The starting design is a 118-residue nanobody that sits against a largely loop-built surface of its target, a pentapeptide repeat-containing protein from Eubacteriales. All outcomes here are predictions, drawn from complexes that are themselves modeled and not measured.

Target: MRMFEQEEYDGQDFAGLKEPEQQVEELKFHDCRFDGGDFSESVFKNCSFEKCRFTGARLGACRFEHCSIVNCTFQYAGLFAAVFEECKLTGTVFVGANTASIQIIGGDWSYTDLREMDFYKMELENINFRGADLNRAKLEKCRIKNCDFEGAMISGASFRQSDLRDSNLGATDILGADFRGARIDVQQAIDMARALGAKFEP

Starting nanobody: EVQLVESGGGLVQPGGSLRLSCAASGYTVGDNMMGWYRQAPGKGREFVAAIFVFGNTYYADSVKGRFTISRDNSKNTVYLQMNSLRAEDTAVYYCAALGEGPDDPDYWGQGTQVTVSS

Co-folded model of the target and the binder:
Amino acid sequence: MRMFEQEEYDGQDFAGLKEPEQQVEELKFHDCRFDGGDFSESVFKNCSFEKCRFTGARLGACRFEHCSIVNCTFQYAGLFAAVFEECKLTGTVFVGANTASIQIIGGDWSYTDLREMDFYKMELENINFRGADLNRAKLEKCRIKNCDFEGAMISGASFRQSDLRDSNLGATDILGADFRGARIDVQQAIDMARALGAKFEP
Amino acid sequence: EVQLVESGGGLVQPGGSLRLSCAASGYTVGDNMMGWYRQAPGKGREFVAAIFVFGNTYYADSVKGRFTISRDNSKNTVYLQMNSLRAEDTAVYYCAALGEGPDDPDYWGQGTQVTVSS
């Protein structure tokens, strides 16, 4: 039996599996382990991962296109130059991952653990970050358009010199983050005034 | 059939502590996202805390630093440790199974009353 010849895998241990430069389409993985694996330069299209582990996996220059990656972990994974395009990542953990040059193209990143992640100079557009943990993340000099941060944790985060216009900062700890030099819109100015305890009564 | 049964509620003075428990059956706590919600008199139900499959936790701003969500997978139980309680914490507390996330819970417990009063 060749690897990944089935459509669905449940509870499988693929730790240390080396499958770089592969095209993987329309497969479902539930509670599978890819710890320490090598999938560098692989492309996953329309795949589903739920409760999967990629701890310490090599995923450099890999692509996830239209994938569901829910309740997974990439803790300590190598994600240099990886691309996530129109993916659902709810509940997924990135703590300690190498995310240098990562691209995020749309998608649902709600309730992800993105603490301390460095987004410096990134283009972030049409991304759902509702409830995401962005504590101490660096979102400096970013263009952040049509992103939803409703209820996201941003304490200690920096948005210095970023363009935030057209993005939602509702229900965030605005006073806990650094917005020096940021470009903001009218609604964001209202949110900031309310965070200071002002009553905005037009 | 999924059942979530809360316990540990009661009457406590301001500054006191309570620990809520949620025992699950027909549903594996360690394999799923679990959360706590509350509903104060005259208010809608609001998010309190969540714990996700790999142990990442999320808290409402109003409870950060005072409440801790945890779980014991061997007992199939989720906990909410509530410290430094205030009158505004008075509510019915609900355990929930979160399915696809805290915005759309799949299953609810019956609730346990917490009353903070001098």

Numbering runs sequentially along each chain, not by an antibody scheme. CDR2 lies across the site, from target K51 and N71 to target Y111 and M153. CDR1 also reaches target K51, while CDR3 pairs acidic side chains with target K88 and R130. Each trial makes substitutions in the parent, the best design so far.

Trial 1 makes E100D/P102L in CDR3, where E100 forms a salt bridge with target K88 and P102 rests against target Y111. The predicted association is on par with the parent's, so the parent stays. D100 keeps the bridge and L102 still meets target Y111, which suggests that a shorter acid and another nonpolar side chain can do the same jobs. Binder D103 loses its hydrogen bond to target Y111 and its bridge to target R130, while binder N56 and Y58 pick up contacts.

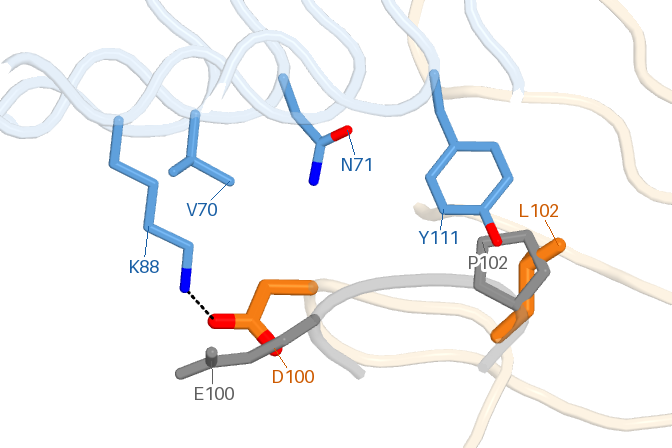
E100D/P102L near target V70, N71, K88 and Y111, with old side chains gray, new ones orange and target residues blue. In every panel, a dashed line is a polar contact in that particular model; the discussion ignores those that don't recur across predictions.

Trial 2 makes F52L/F54L in CDR2. F52 lies against target G91 and Y111, and F54 spreads over target K51, R53, N71, C72 and T73. Carrying both, the binder is expected to attach less firmly, and the pair is dropped. It has no reliable modeled placement, so new contacts cannot be read. Leucine is nonpolar too, so the broad, flat face of one or both rings may be what is missing.

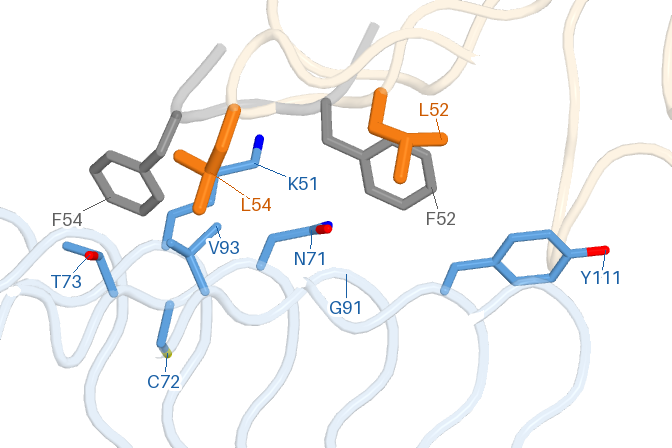
F52L/F54L among target K51, N71, T73, G91 and Y111.

Trial 3 makes N56G/Y58K. N56 touches target V93, while Y58 hydrogen-bonds to the backbone of target Y111 and D113 and lies against target D133 and M153. With these in the binder, predicted affinity holds, and the parent is unchanged. G56 has no lasting contact, but K58 meets target M153 and bonds to the backbone of target G151. Lysine's long stem and polar tip may partly stand in for tyrosine.

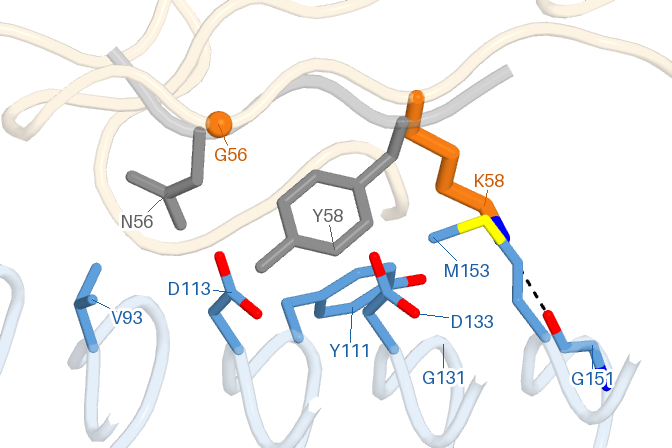
N56G/Y58K near target V93, Y111, D113, G151 and M153.

Trial 4 makes V53I/F54L. V53 sits against target K51 and N71, which the F54 ring also covers. The predicted association is strongly disfavored relative to the parent, and the pair is discarded. The binder's position becomes uncertain. Sharing F54L with trial 2 points to the lost ring, though the larger isoleucine could add crowding.

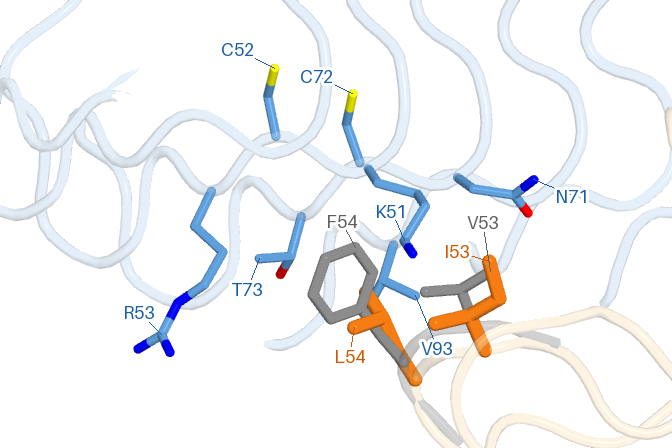
V53I/F54L beside target K51, R53, N71, C72 and T73.

Trial 5 makes P102I/D103K. Both old residues lean on target Y111, and D103 also hydrogen-bonds to it and bridges to target R130. Carrying these, the binder is predicted to attach about as firmly, so the parent stands. I102 stays against target Y111, and K103 finds no stable partner. Binder N56 gains a bond to the backbone of target Y111 and a contact with target D113, which may offset the missing bridge.

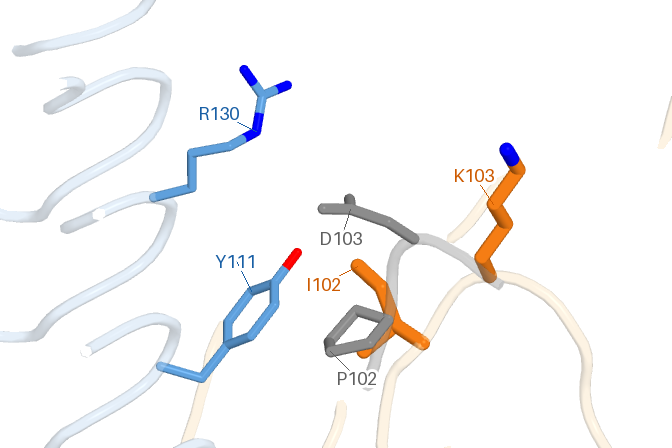
P102I/D103K near target Y111 and R130.

Trial 6 makes D31E/F52H. Binder D31, in CDR1, has a backbone hydrogen bond to target K51, and F52 contacts target G91 and Y111. With this pair, predicted affinity falls sharply, and neither is kept. No dependable binding arrangement emerges. Glutamate preserves both charge and backbone, so the likelier cause is histidine, a smaller and more polar ring than phenylalanine.

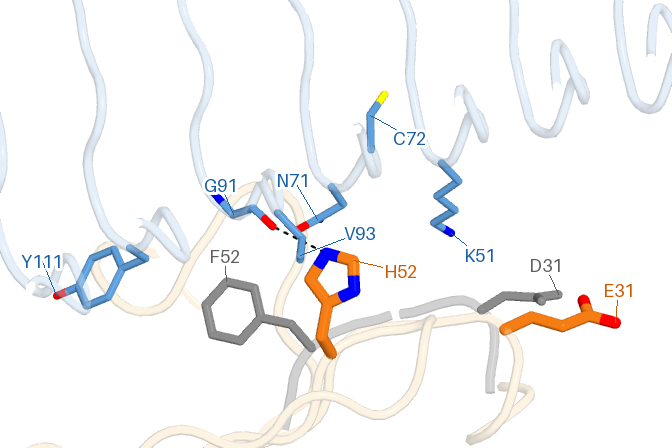
D31E/F52H with target K51, N71, G91 and Y111.

Trial 7 makes D31T/D106K. Binder D31 reaches target K51 through its backbone, and D106, in CDR3, has no regular contact. The predicted association is strongly favored over the parent's, and this design becomes the parent. T31 keeps the backbone bond, and K106 stays clear of the target. Binder N56 now meets target D113, while binder Y58 touches target G131 and trades its backbone partner from target Y111 to G151. Similar shifts bring no gain in trial 1, so the contacts explain little. Shedding negative charge may suit this acid-rich target, but neither substitution can be credited alone.

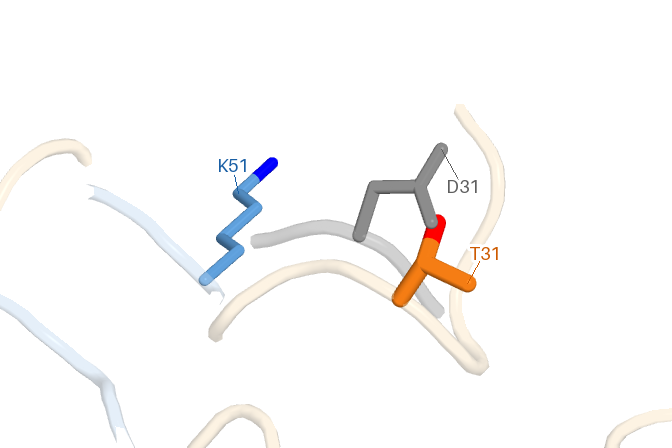
D31T beside target K51.

Trial 8 makes N32L/D103G. In the new parent, N32 hydrogen-bonds to target K51, and D103 bonds to target Y111 and bridges to target R130. Carrying the pair, the binder is expected to attach less firmly, and it is set aside. Neither new residue holds a contact. Since trial 5 tolerates losing D103, the cost may lie in leucine's inability to replace the N32 hydrogen bond, or in losing both polar links together.

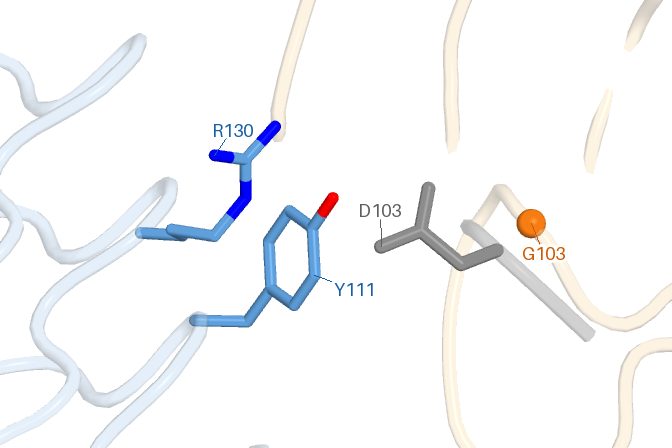
D103G near target Y111 and R130.

Trial 9 makes F52M/F54M, replacing the rings that cover target G91 and Y111 and the patch around target K51 and T73. With two methionines, predicted affinity falls steeply, and the parent stays. The model cannot settle where the binder sits. Methionine has similar bulk but is flexible, which again suggests a need for rigid, flat side chains.

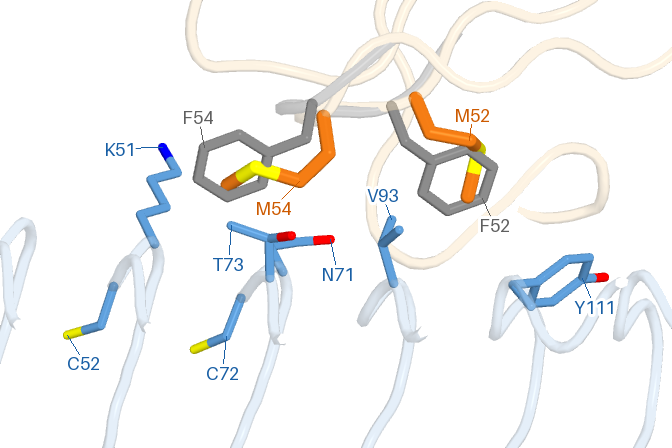
F52M/F54M among target K51, N71, T73, V93 and Y111.

Trial 10 makes F54T/T57I. F54 covers target K51 to R53 and N71 to T73, whereas T57 only grazes target M153. The predicted association is heavily disfavored, and the pair is dropped. There is no trustworthy placement to inspect. Threonine is probably too small to span the F54 patch, and the effect of T57I cannot be separated.

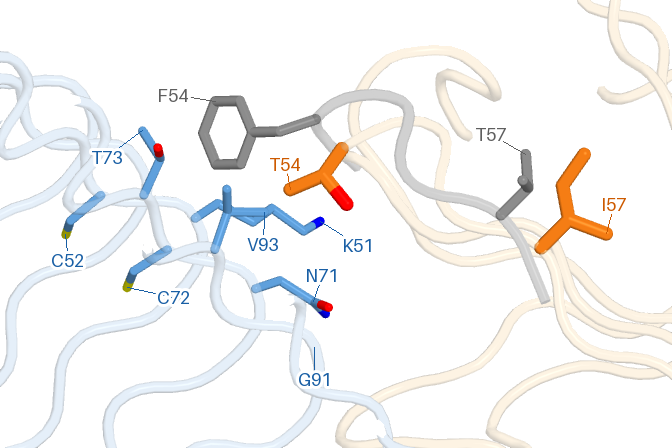
F54T/T57I near target K51, C52, N71, C72 and T73.

Trial 11 makes N56Y/D103M. N56 touches target V93 and D113, and D103 has its polar links to target Y111 and R130. Carrying these, the binder is predicted to attach less firmly, so the parent is retained. Y56 lies against target Y111, T112, D113, D133 and M153 and bonds to the backbone of target G131. However, M103 has no steady partner, binder Y58 leaves target M153, and binder E100 leaves target V70. The new ring may compete with Y58 for the same surface, and its wider reach does not make up for the losses.

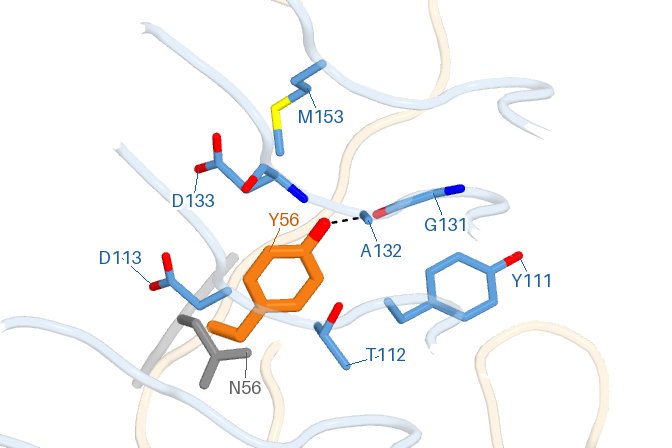
N56Y with target Y111, T112, D113, G131, D133 and M153.

Trial 12 makes T57A/G99K at the edge of the interface, where T57 brushes target M153 and G99 brushes target N71. With both in place, predicted affinity falls, and neither is carried forward. A57 keeps its faint contact, K99 makes none that lasts, and binder E100 again leaves target V70. Glycine may permit a CDR3 shape that lysine disturbs, though the contacts are too slight to say.

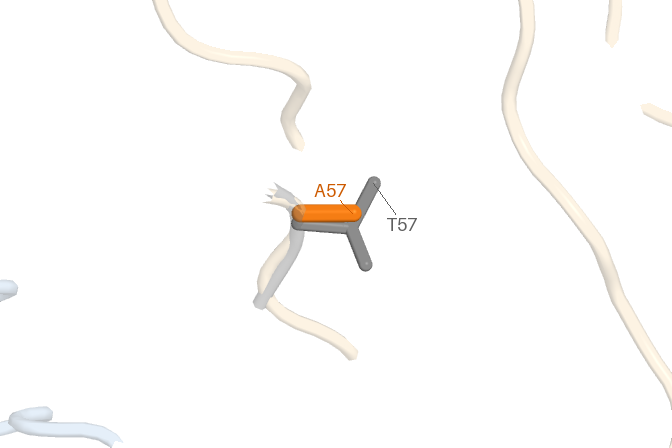
T57A, with no target residue near enough to draw.

Trial 13 makes F54H/P102L, changing the ring over target K51 and T73 and the proline against target Y111. The predicted association is far less favorable than the parent's, which stays. The binder's placement is unresolved. P102L is tolerated in trial 1, so F54H is the likelier cause, suggesting that the ring must be large and nonpolar as well as flat.

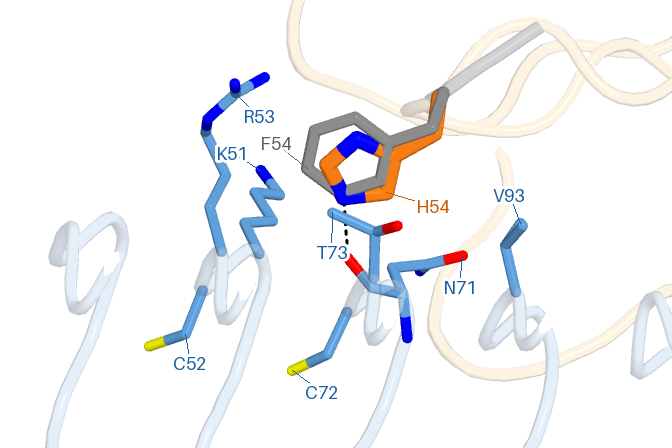
F54H beside target K51, R53, N71, T73 and V93.

Trial 14 makes T31D/V53A. T31 has the backbone bond to target K51, and V53 touches target K51 and N71. Carrying these, the binder is expected to attach with about equal firmness, and the parent remains. Binder D31 keeps the bond but sits near a like charge, the target's own D31. A53 touches only target K51, and binder N56 gains a bond to the backbone of target G91. Restoring the aspartate at no clear cost hints that D106K matters in trial 7, although V53A clouds the comparison.

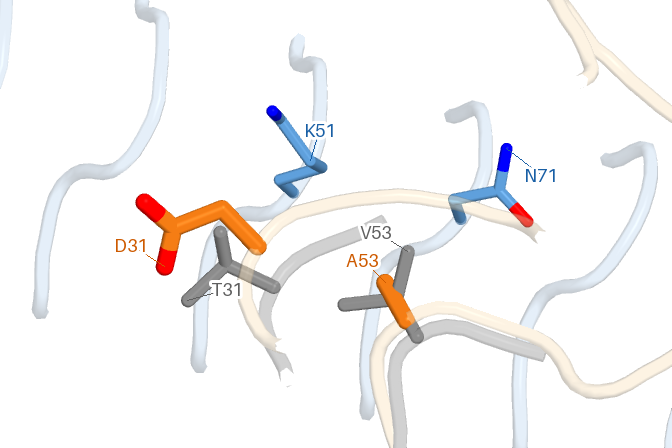
T31D/V53A near target K51 and N71.

Trial 15 makes M33Y/V53W. M33 now only skims target N71, and V53 fits against target K51 and N71. With these two rings, predicted affinity drops a long way, and they are discarded. No credible docked position results. Either ring, or both, probably overfills the space around target N71.

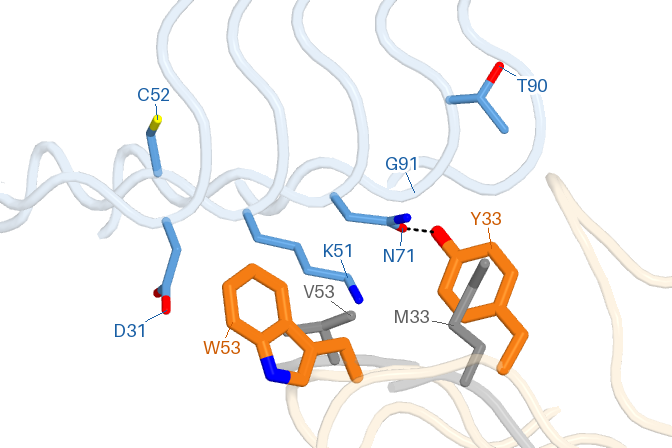
M33Y/V53W with target D31, K51, N71, T90 and G91.

Trial 16 makes M33G/Y59I. M33 has its light contact with target N71, and Y59, in CDR2, has no consistent contact. The predicted association is favored over the parent's, and both substitutions are kept. G33 makes no stable contact, and I59 just reaches target M153. The binder's framework gains contacts, with F47 against target Y111 and D61 against target D173 despite their like charges. Less bulk may let the binder settle closer, but the two substitutions are not tested apart.

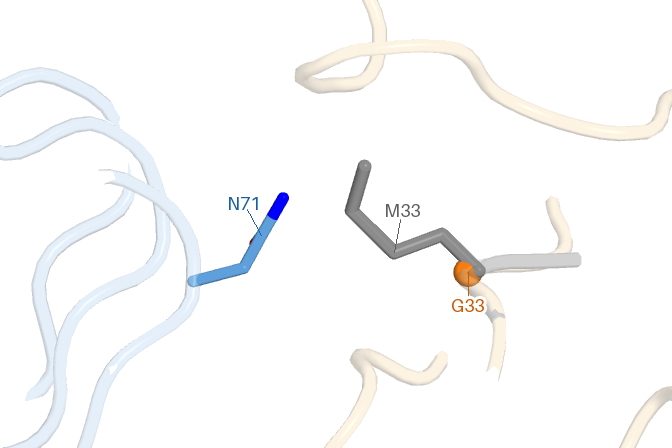
M33G near target N71.

The trial 16 design is the best overall. It carries D31T/M33G/Y59I/D106K, has a confidently modeled interface, and is predicted to bind much more strongly than the start.

Final nanobody: EVQLVESGGGLVQPGGSLRLSCAASGYTVGTNGMGWYRQAPGKGREFVAAIFVFGNTYIADSVKGRFTISRDNSKNTVYLQMNSLRAEDTAVYYCAALGEGPDDPKYWGQGTQVTVSS

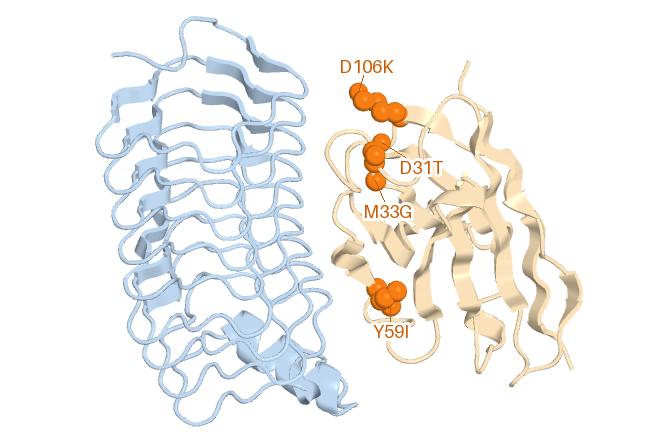
The final complex, with the target pale blue, the binder pale orange and side chains that differ from the start as orange spheres.

Against this target, the predictions favor a CDR2 built around two phenylalanines: F54 over target K51 to R53 and N71 to T73, and F52 against target G91 and Y111. Every design that replaces either fares worse, though always alongside a second substitution. Between them, binder position 53 suits a small nonpolar side chain, valine or alanine. Binder position 58 accepts tyrosine or lysine reaching target G151 and M153.

Around this core, the predictions favor keeping binder N32 for its hydrogen bond to target K51, an acid at 100 for target K88, and a nonpolar residue at 102 for target Y111. Binder D103 is worth retaining for target R130, though it is not indispensable. In the final model the framework also helps, with F47 on target Y111 and K64 bonding to target S155 and bridging to target D173. The predicted gains come from the margins, with less negative charge across binder positions 31 and 106 and less bulk across 33 and 59. The predictions argue against giving up either phenylalanine and, more tentatively, against large rings at binder positions 33, 53 and 56 or replacing G99 with lysine.